# A minibinder for human Baculoviral IAP repeat-containing protein 5

The target is human Baculoviral IAP repeat-containing protein 5.

Target sequence: MGAPTLPPAWQPFLKDHRISTFKNWPFLEGCACTPERMAEAGFIHCPTENEPDLAQCFFCFKELEGWEPDDDPIEEHKKHSSGCAFLSVKKQFEELTLGEFLKLDRERAKNKIAKETNNKKKEFEETAKKVRRAIEQLAAMD

Starting binder sequence: NSEEEKKESLKQLLIIFLKSFYNFMMFVKKEHSKDLPPDEARKIFEEIFKFAYGIVKSVVDEFGSKEVKKEFKKVTKKILN

In silico complex, binder last:
């Protein structure tokens, strides 16, 4: 059954939507990290030219790459993002009450803000490192 | 003269760094206050400010002229206001 027209922001909550993001994924039947198993663990496929196997959890936004055929997506997710609340959800999307869904969506929004803030923090740290290196270069010009 | 050029380059570099500090902290202040309860937004802001302020203060204390240190205090007041 096709999903009804959900707002685009909520479509990643649907497992079938997450499966559909996997294009040119190299690990098919016989592997532990098939698109279906990746999606079950919360991942969407986010390939770039340099990172063709980059996958990101739709809920906690943790990015993982370097997948191998025997990797278990749920175990990799737990290992690298143990606090992700999606890992604790036992119900299918269709089984959630409206209150349960809105609580999850609010936590997802908080996770997105935290991810963006952490990215900005890393950018600031890199700026500080560049500043120190530039100061060292100025001193060396004597 | 080369010594004056190095002093001016250092000053410019540190002023740019202070602008980066300001922009980062204003991003945190604005984005978190939109979507979080006030107590939660304040705690996150304070944690991130302590982190960023420590980095900037370390650089300014070690390499900053009197003028740069004055600007650092001015920028810090704007962030906390």
């Amino acid at each position: 059954m096709g999903a009804p027209t959900l707002p685009p922001a909520w479509q990643p909550f649907l497992k079938d939507h997450r499966i559909s993001t996997f294009k040119n994924w190299p690990f098919l039947e016989g592997c532990a990290c098939t698109p279906e198993r990746m999606a079950e663990a919360g991942f969407i496929h986010c390939p770039t030219e340099n990172e063709p196997d980059l996958a990101q959890c739709f809920f906690c936004f943790k990015e993982l790459e370097g997948w191998e055929p025997d990797d278990d997506p749920i175990e990799e997710h737990k290992k690298h993002s143990s606090g992700c609340a999606f890992l604790s959800v036992k119900k299918q999307f269709e089984e959630l009450t409206l209150g349960e869904f809105l609580k999850l969506d609010r936590e997802r929004a908080k996770n997105k803000i935290a991810k963006e803030t952490n990215n900005k923090k890393k950018e600031f740290e890199e700026t500080a490192k560049k500043v120190r290196r530039a100061i060292e270069q100025l001193a060396a010009m004597d | 003269n080369s010594e004056e050029e190095k002093k001016e380059s250092l000053k410019q570099l540190l002023i740019i760094f202070l602008k980066s500090f300001y922009n980062f902290m204003m991003f945190v202040k604005k984005e978190h206050s939109k979507d979080l309860p006030p107590d939660e937004a304040r705690k996150i802001f304070e944690e991130i400010f302590k982190f960023a302020y420590g980095i900037v203060k370390s650089v300014v204390d070690e390499f900053g002229s009197k003028e740069v240190k004055k600007e650092f205090k001015k920028v810090t007041k704007k962030i906390l206001n």

All structures and outcomes here are computed predictions, and none has been measured in an experiment.

## The C-terminal end of the target helix

With Leu10Thr, predicted binding comes out slightly stronger than for the starting design. Position 10, in the binder's first helix, rests against target Ile135 with either side chain. Nearby, binder Leu14 now reaches Ile135 too, and binder Lys6 gains packing against target Leu138 but loses its salt bridge to target Asp142. The smaller threonine may let its neighbors settle differently. This variant becomes the current lead.

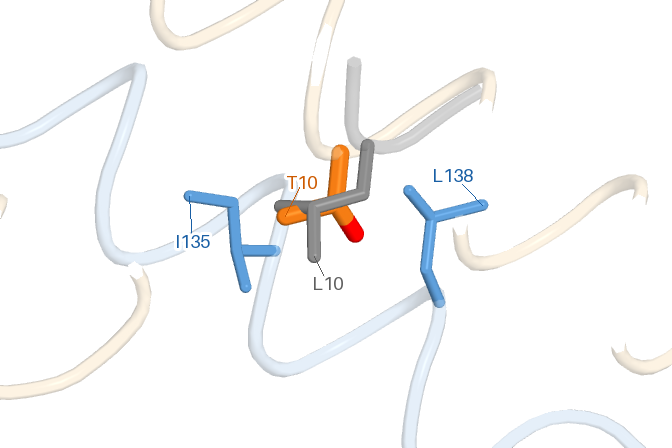
Leu10Thr beside target Ile135 and Leu138, with the old side chain in gray, the new one in orange and target residues in blue. Dashes in these pictures mark polar contacts in a single prediction; the discussion ignores those that don't recur across predictions.

## The middle of the helix, around target Phe124

Next to the current lead, the variant with Lys6Leu, Phe24Trp, Leu36Asp and Glu62Asp is predicted to bind the target worse. Binder Leu6 cannot make the lysine's hydrogen bond to the backbone of target Met141, while Trp24 keeps the phenylalanine's partners, target Lys120, Lys121 and Phe124. Binder Asp36, in the loop between the helices, replaces packing against target Lys110 with a salt bridge, and binder Asp62 still pairs with target Arg132. An ion pair may be poor payment for a leucine, but no substitution is isolated, and none is kept.

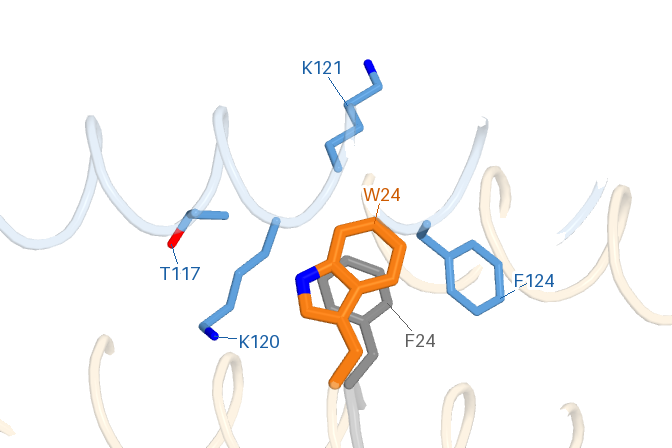
Phe24Trp with target Thr117, Lys120, Lys121 and Phe124.

Combining Ser20Thr, Phe24Ala, Leu36Asp and Ile48Leu yields a binder expected to grip less firmly than the current lead. Alanine at 24 loses the ring's hold on target Lys120, Lys121 and Phe124, although binder Leu48 now reaches Lys121. Binder Thr20 remains marginal, and Asp36 leaves target Lys110. The missing ring is a plausible cause, but both weaker variants also share Leu36Asp. The lead stands.

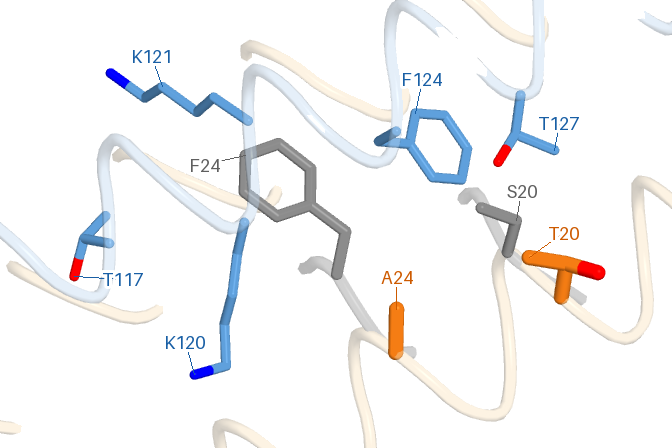
Phe24Ala and Ser20Thr with target Lys120, Lys121, Phe124 and Thr127.

For the variant with Ser9Leu, Phe24Trp, Phe27Gln and Val56Phe, computed affinity roughly matches the current lead, which stays in place. Binder Leu9 still meets target Leu138, and Trp24 covers the same patch as the phenylalanine. Binder Gln27 gives up close packing with target Glu116 and Lys120, and binder Phe56 only grazes target Phe124. Tryptophan at 24 can apparently be accommodated, which makes it a less likely cause of the earlier loss.

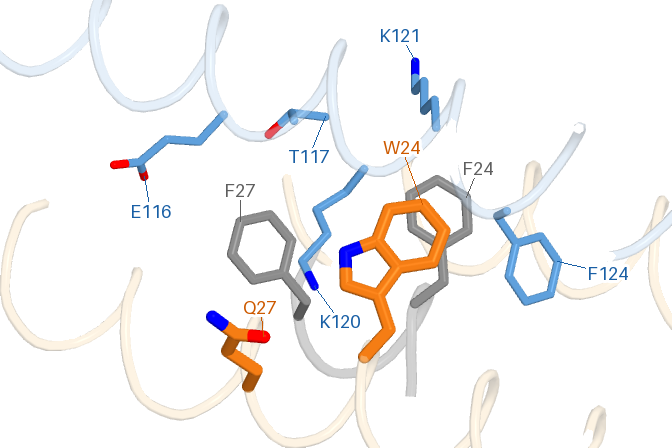
Phe24Trp and Phe27Gln with target Glu116, Lys120, Lys121 and Phe124.

Together, Ser9Ile, Phe17Leu, His32Asn and Val59Gln are predicted to enhance affinity slightly. Binder Gln59, in the second helix, hydrogen-bonds to the backbone of target Ala128 and lies along target Arg132, which valine hardly reached. Binder Ile9 stays on target Leu138. Binder Leu17 keeps target Ala128 and Val131 but releases Phe124 and Thr127, the latter now met by binder Ser20. Binder Asn32 loses the histidine's packing on target Ile113 and hydrogen bond to Thr117. The small gain cannot be assigned to one change, and all four pass into the new lead.

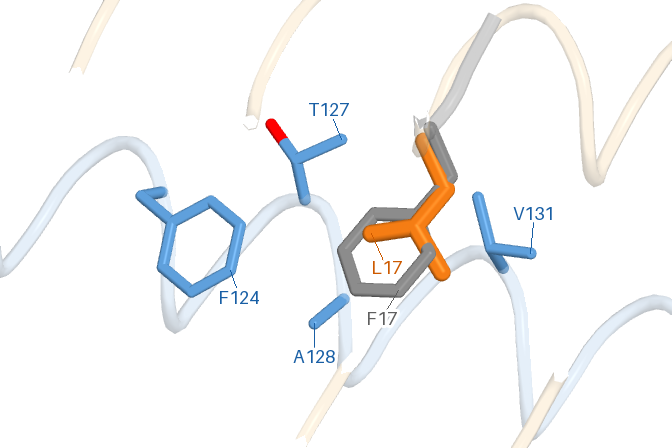
Phe17Leu with target Phe124, Thr127, Ala128 and Val131.

## The surface around target Arg132 and Ile135

With Leu13Lys, modelled binding comes out about equal to the current lead. Lysine lies against target Ala134 and Ile135 just as leucine does, presumably using the hydrocarbon part of its side chain while the charged tip stays in water. The lead keeps leucine.

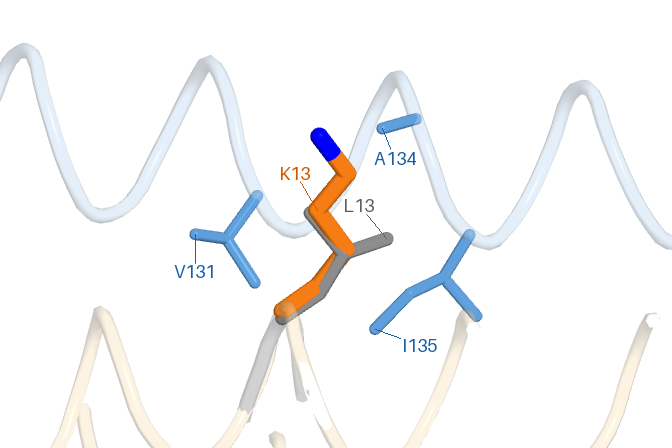
Leu13Lys with target Val131, Ala134 and Ile135.

Compared with the current lead, the variant carrying Phe24Tyr, Phe27Gln, Glu31Phe and Phe63Val is predicted to bind worse, and it is set aside. Binder Tyr24 retains the ring's partners, Gln27 hydrogen-bonds to the backbone of target Glu116, and binder Phe31 shifts from target Ile113 to Glu116 and Thr117. Binder Val63 still touches target Ile135. However, binder Gln59 loses its backbone hydrogen bond, and binder Glu62 its salt bridge to target Arg132. The second helix may sit less well, though the contacts do not identify the substitution responsible.

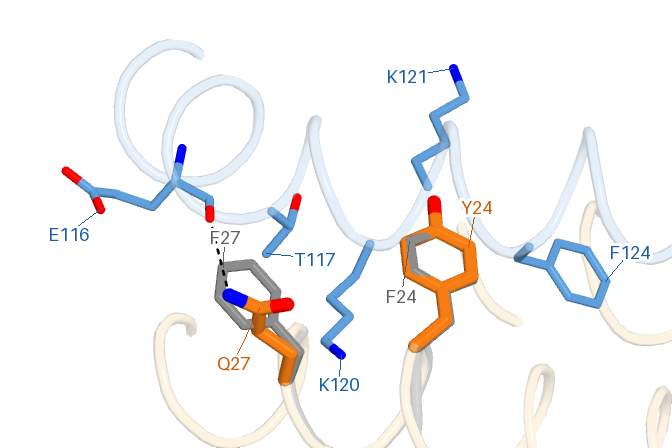
Phe24Tyr and Phe27Gln with target Glu116, Thr117, Lys120 and Phe124, the old binder superimposed on the new pose.

Ser58Trp yields a binder expected to hold the target about as firmly as the current lead. Serine's hydrogen bond to target Arg132 gives way to packing by the indole ring, and binder Glu62 loses its salt bridge to that arginine. Aromatic rings often sit well against arginine, so the exchange may simply be even. Serine stays.

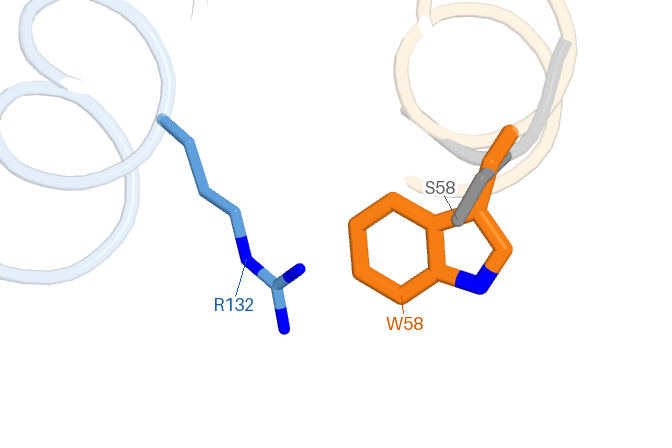
Ser58Trp with target Arg132.

When the binder carries Glu31Gln, Asn32Tyr, Ile55Glu and Gln59Ile, computed affinity falls below that of the current lead. Binder Gln31 loosens from target Ile113, while binder Tyr32 settles onto target Ile113 and Thr117. Binder Ile59 touches target Ala128 and Arg132 without the hydrogen bond. Binder Glu55 still meets target Phe124, but brings a carboxylate to a ring that had a nonpolar partner. That mismatch is a reasonable, unproven suspect, and the variant is dropped.

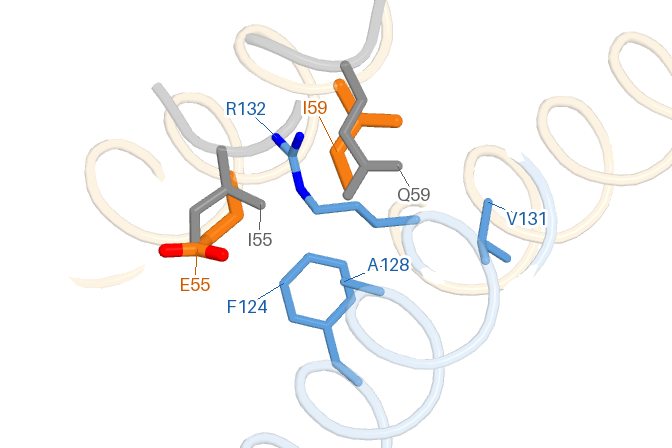
Gln59Ile and Ile55Glu with target Phe124, Ala128, Val131 and Arg132.

The combination of Ser20Ala, Glu31Gln, Gln59Ile and Phe63Tyr is predicted to be roughly neutral for affinity, leaving the lead unchanged. Binder Gln31 replaces a like-charge approach to target Glu116 with a hydrogen bond, whereas binder Ile59 gives up the bond to target Ala128. Binder Ala20 and Tyr63 keep target Thr127 and Ile135, respectively. Since Glu31Gln and Gln59Ile recur here without a net cost, the previous loss more likely involves Ile55Glu or Asn32Tyr.

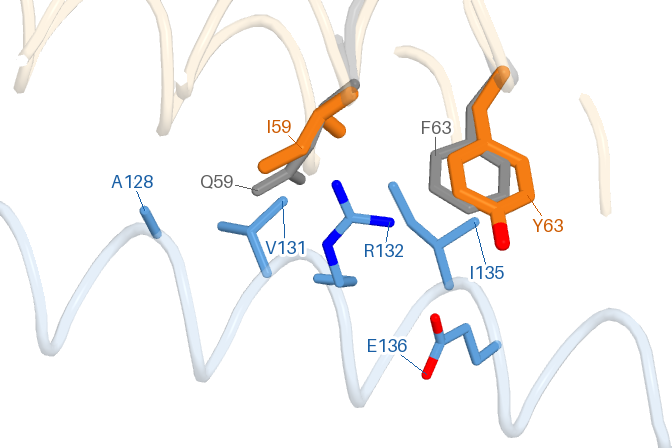
Gln59Ile and Phe63Tyr with target Ala128, Arg132, Ile135 and Glu136.

With Glu31Gln, Glu47Ser, Gln59Leu and Ser65Asp, predicted binding is about level with the current lead. Binder positions 47 and 65 have no lasting contact with the target before or after, and Gln31 only brushes target Ile113. Binder Leu59 loses the backbone hydrogen bond but stays against target Arg132, suggesting that packing there is sufficient. Nothing is carried forward.

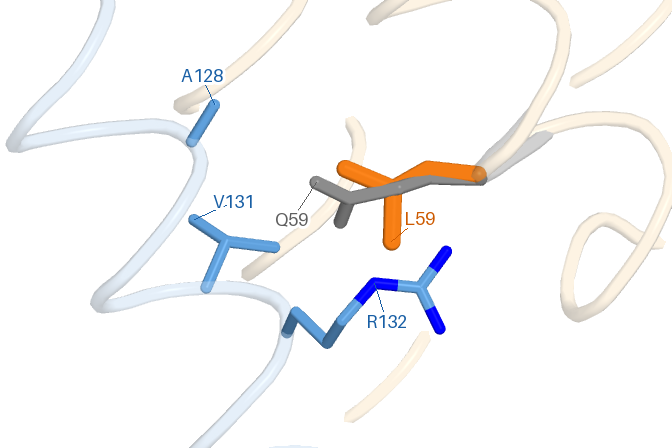
Gln59Leu with target Ala128, Val131 and Arg132.

## The flanks of target Ala128 and Val131

Next to the current lead, the Ile16Val variant is modelled to bind about equally well. Both side chains merely skim target Thr127 and Val131, so removing a methyl group probably changes little at this edge. Farther off, binder Asn32 gains a hydrogen bond to target Thr117 without evident benefit. Isoleucine stays.

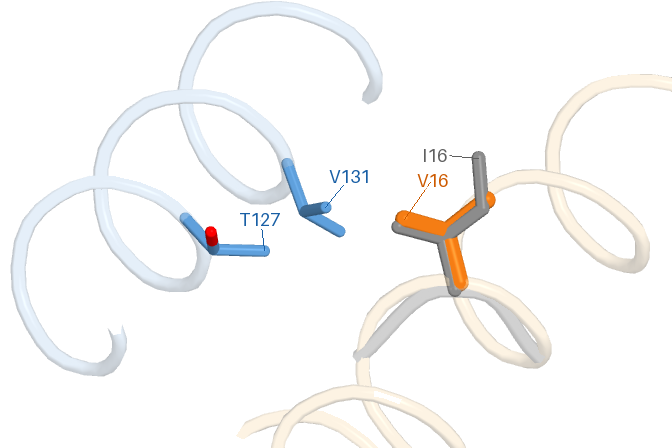
Ile16Val with target Thr127 and Val131.

Introducing Asp35Asn, Phe51Ile, Ile55Tyr and Gln59Glu yields a binder predicted to grip about as firmly as the current lead. Binder Ile51 loses the ring's contacts with target Lys121 and Glu125. Binder Tyr55 leaves target Phe124 for Ala128, hydrogen-bonding to its backbone, while binder Glu59 forms a salt bridge with target Arg132. Binder Asn35 closes on target Ile113. Gains and losses may cancel, and the variant is not adopted.

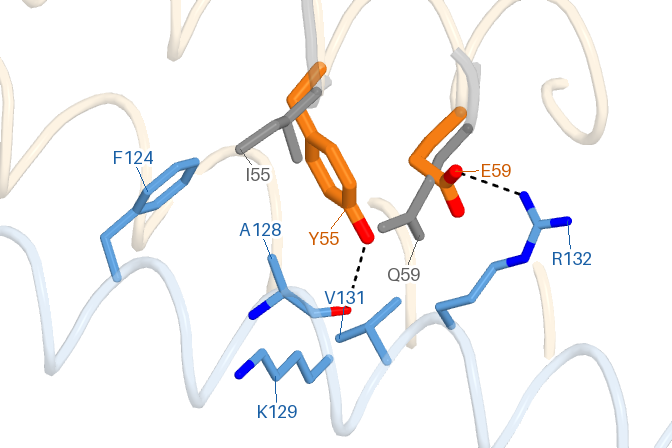
Ile55Tyr and Gln59Glu with target Phe124, Ala128, Lys129 and Arg132.

For the variant with Ser20Ala, Phe51Met, Ser58Asp and Gln59Ile, computed affinity is close to that of the current lead, which is retained. Binder Ala20 keeps target Thr127, and binder Met51 keeps target Lys121 but not Glu125. Despite its complementary charge, binder Asp58 hardly engages target Arg132, and binder Ile59 offers only packing. The hydrogen bonds from positions 58 and 59 thus appear dispensable in this setting.

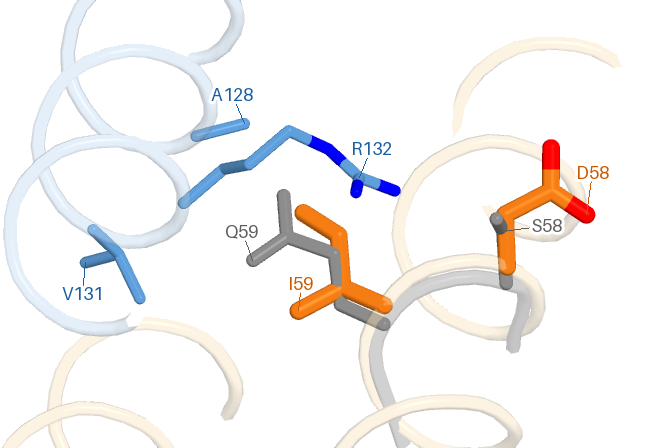
Gln59Ile and Ser58Asp with target Ala128, Val131 and Arg132.

Ile16Leu is predicted to be essentially neutral for affinity and is not kept. Isoleucine grazes target Thr127 and Val131, and leucine grazes only Val131. As with valine, the side chain seems too peripheral for a modest change of shape to matter.

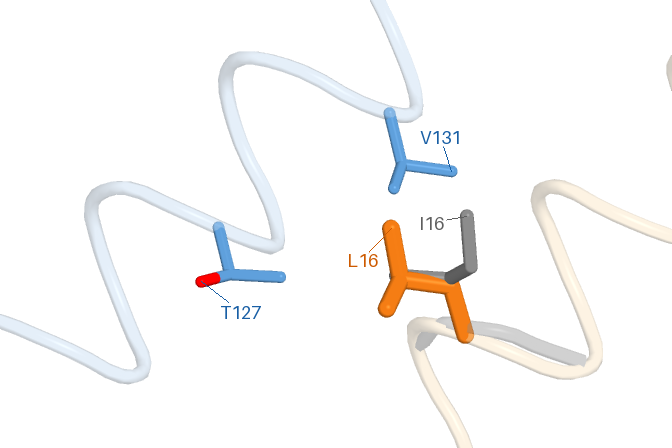
Ile16Leu with target Thr127 and Val131.

## The outer patches, near target Ile113 and Arg132

With Leu17Val, Phe21Thr, Asp35Phe and Phe63Gln, modelled binding comes out about the same as for the current lead. Though smaller, binder Val17 still reaches target Ala128 and Val131, and binder Thr21 still reaches target Phe124. Binder Phe35 gains packing against target Ala109 and Ile113. Binder Gln63 keeps target Ile135 and adds a hydrogen bond to the backbone of target Arg132. Gains at the ends could be offsetting thinner packing in the middle. The lead is unchanged.

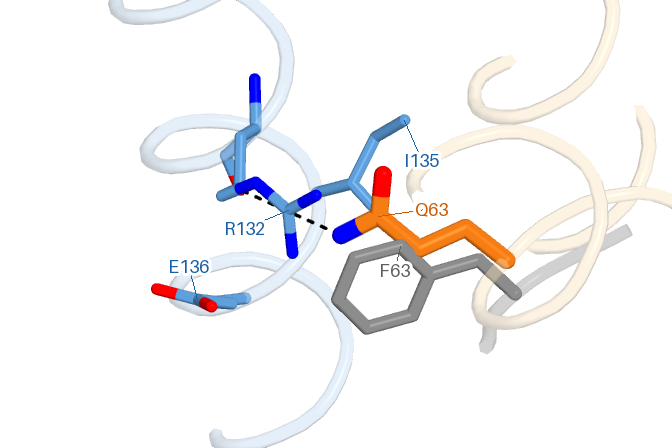
Phe63Gln with target Arg132, Ile135 and Glu136.

Against the current lead, the variant with Gln59Ile alone is expected to bind about equally well. Isoleucine exchanges the hydrogen bond to target Ala128 for nonpolar contact with that residue and remains against target Arg132. This isolated substitution supports the idea that either kind of contact serves. Glutamine stays.

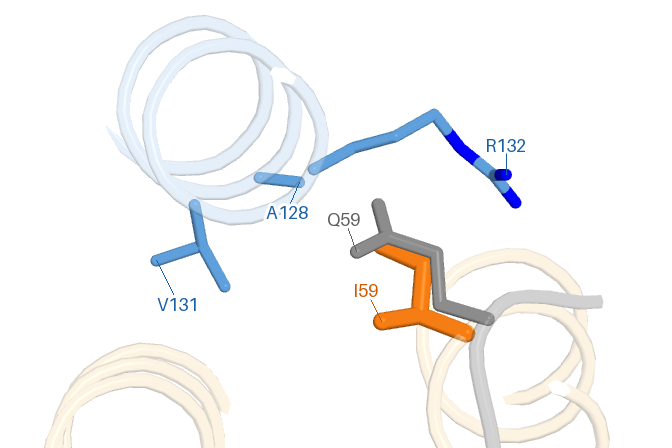
Gln59Ile with target Ala128, Val131 and Arg132.

Asp35Ile yields a binder predicted to grip the target more firmly than the current lead. At the end of the binder's first helix, aspartate makes only glancing contact with target Lys110 and Ile113, whereas isoleucine nestles against both and against target Ala109. This patch seems to suit a hydrophobic partner, with the lysine probably contributing its aliphatic stem. Nearby, binder Phe27 reaches target Ile113, binder Asn32 hydrogen-bonds to target Thr117, and binder Glu31 no longer crowds the like charge of target Glu116. The substitution is kept.

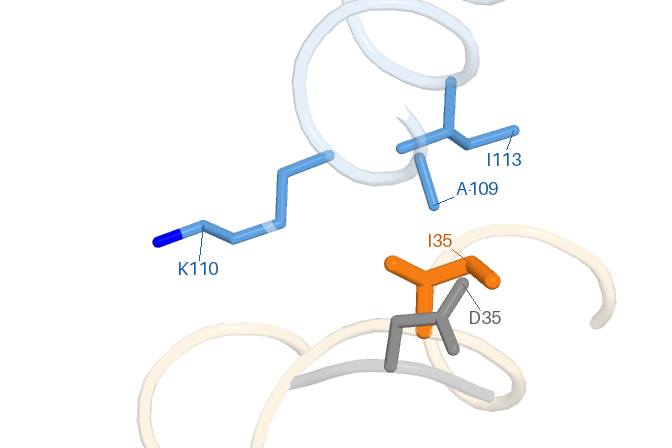
Asp35Ile with target Ala109, Lys110 and Ile113.

## The interface as a whole

The best design carries Ser9Ile, Leu10Thr, Phe17Leu, His32Asn, Asp35Ile and Val59Gln. Its predicted binding is far better than that of the starting design, and its interface is modelled with confidence.

Final binder sequence: NSEEEKKEITKQLLIILLKSFYNFMMFVKKENSKILPPDEARKIFEEIFKFAYGIVKSQVDEFGSKEVKKEFKKVTKKILN

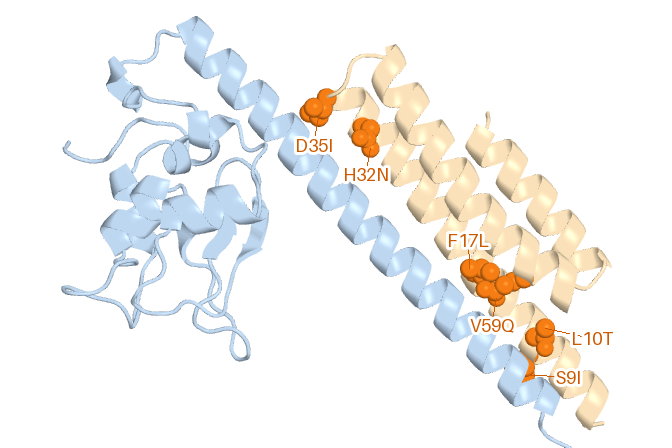
The final complex, with the target in pale blue, the binder in pale orange and side chains that differ from the start as orange spheres.

The predictions favor a largely nonpolar binder face that follows the target helix from Ala109 to Leu138. At one end, they favor isoleucine over aspartate at binder position 35, against target Ala109, Lys110 and Ile113. This is the clearest gain from a single substitution. Binder Leu36 and Glu40 flank that lysine with packing and a salt bridge.

In the middle, binder Phe21, Phe24, Phe51, Ala52, Ile55 and Val56 surround target Phe124. An aromatic ring at 24 and an uncharged, largely hydrophobic residue at 55 look the safest choices. Farther along, binder positions 9, 10, 13, 14, 17 and 63 cover target Ala128, Val131, Ala134, Ile135 and Leu138. These seem to need some hydrocarbon surface but accept polar groups, and threonine is slightly favored over leucine at 10. Near target Arg132, binder positions 58 and 59 accept either polar contacts or packing.

The predictions argue for caution with alanine at binder position 24, aspartate at 36, glutamate at 55 and valine at 63, although each appears only alongside other substitutions. Overall, they favor preserving the cluster around target Phe124 and extending hydrophobic coverage onto target Ala109 and Ile113.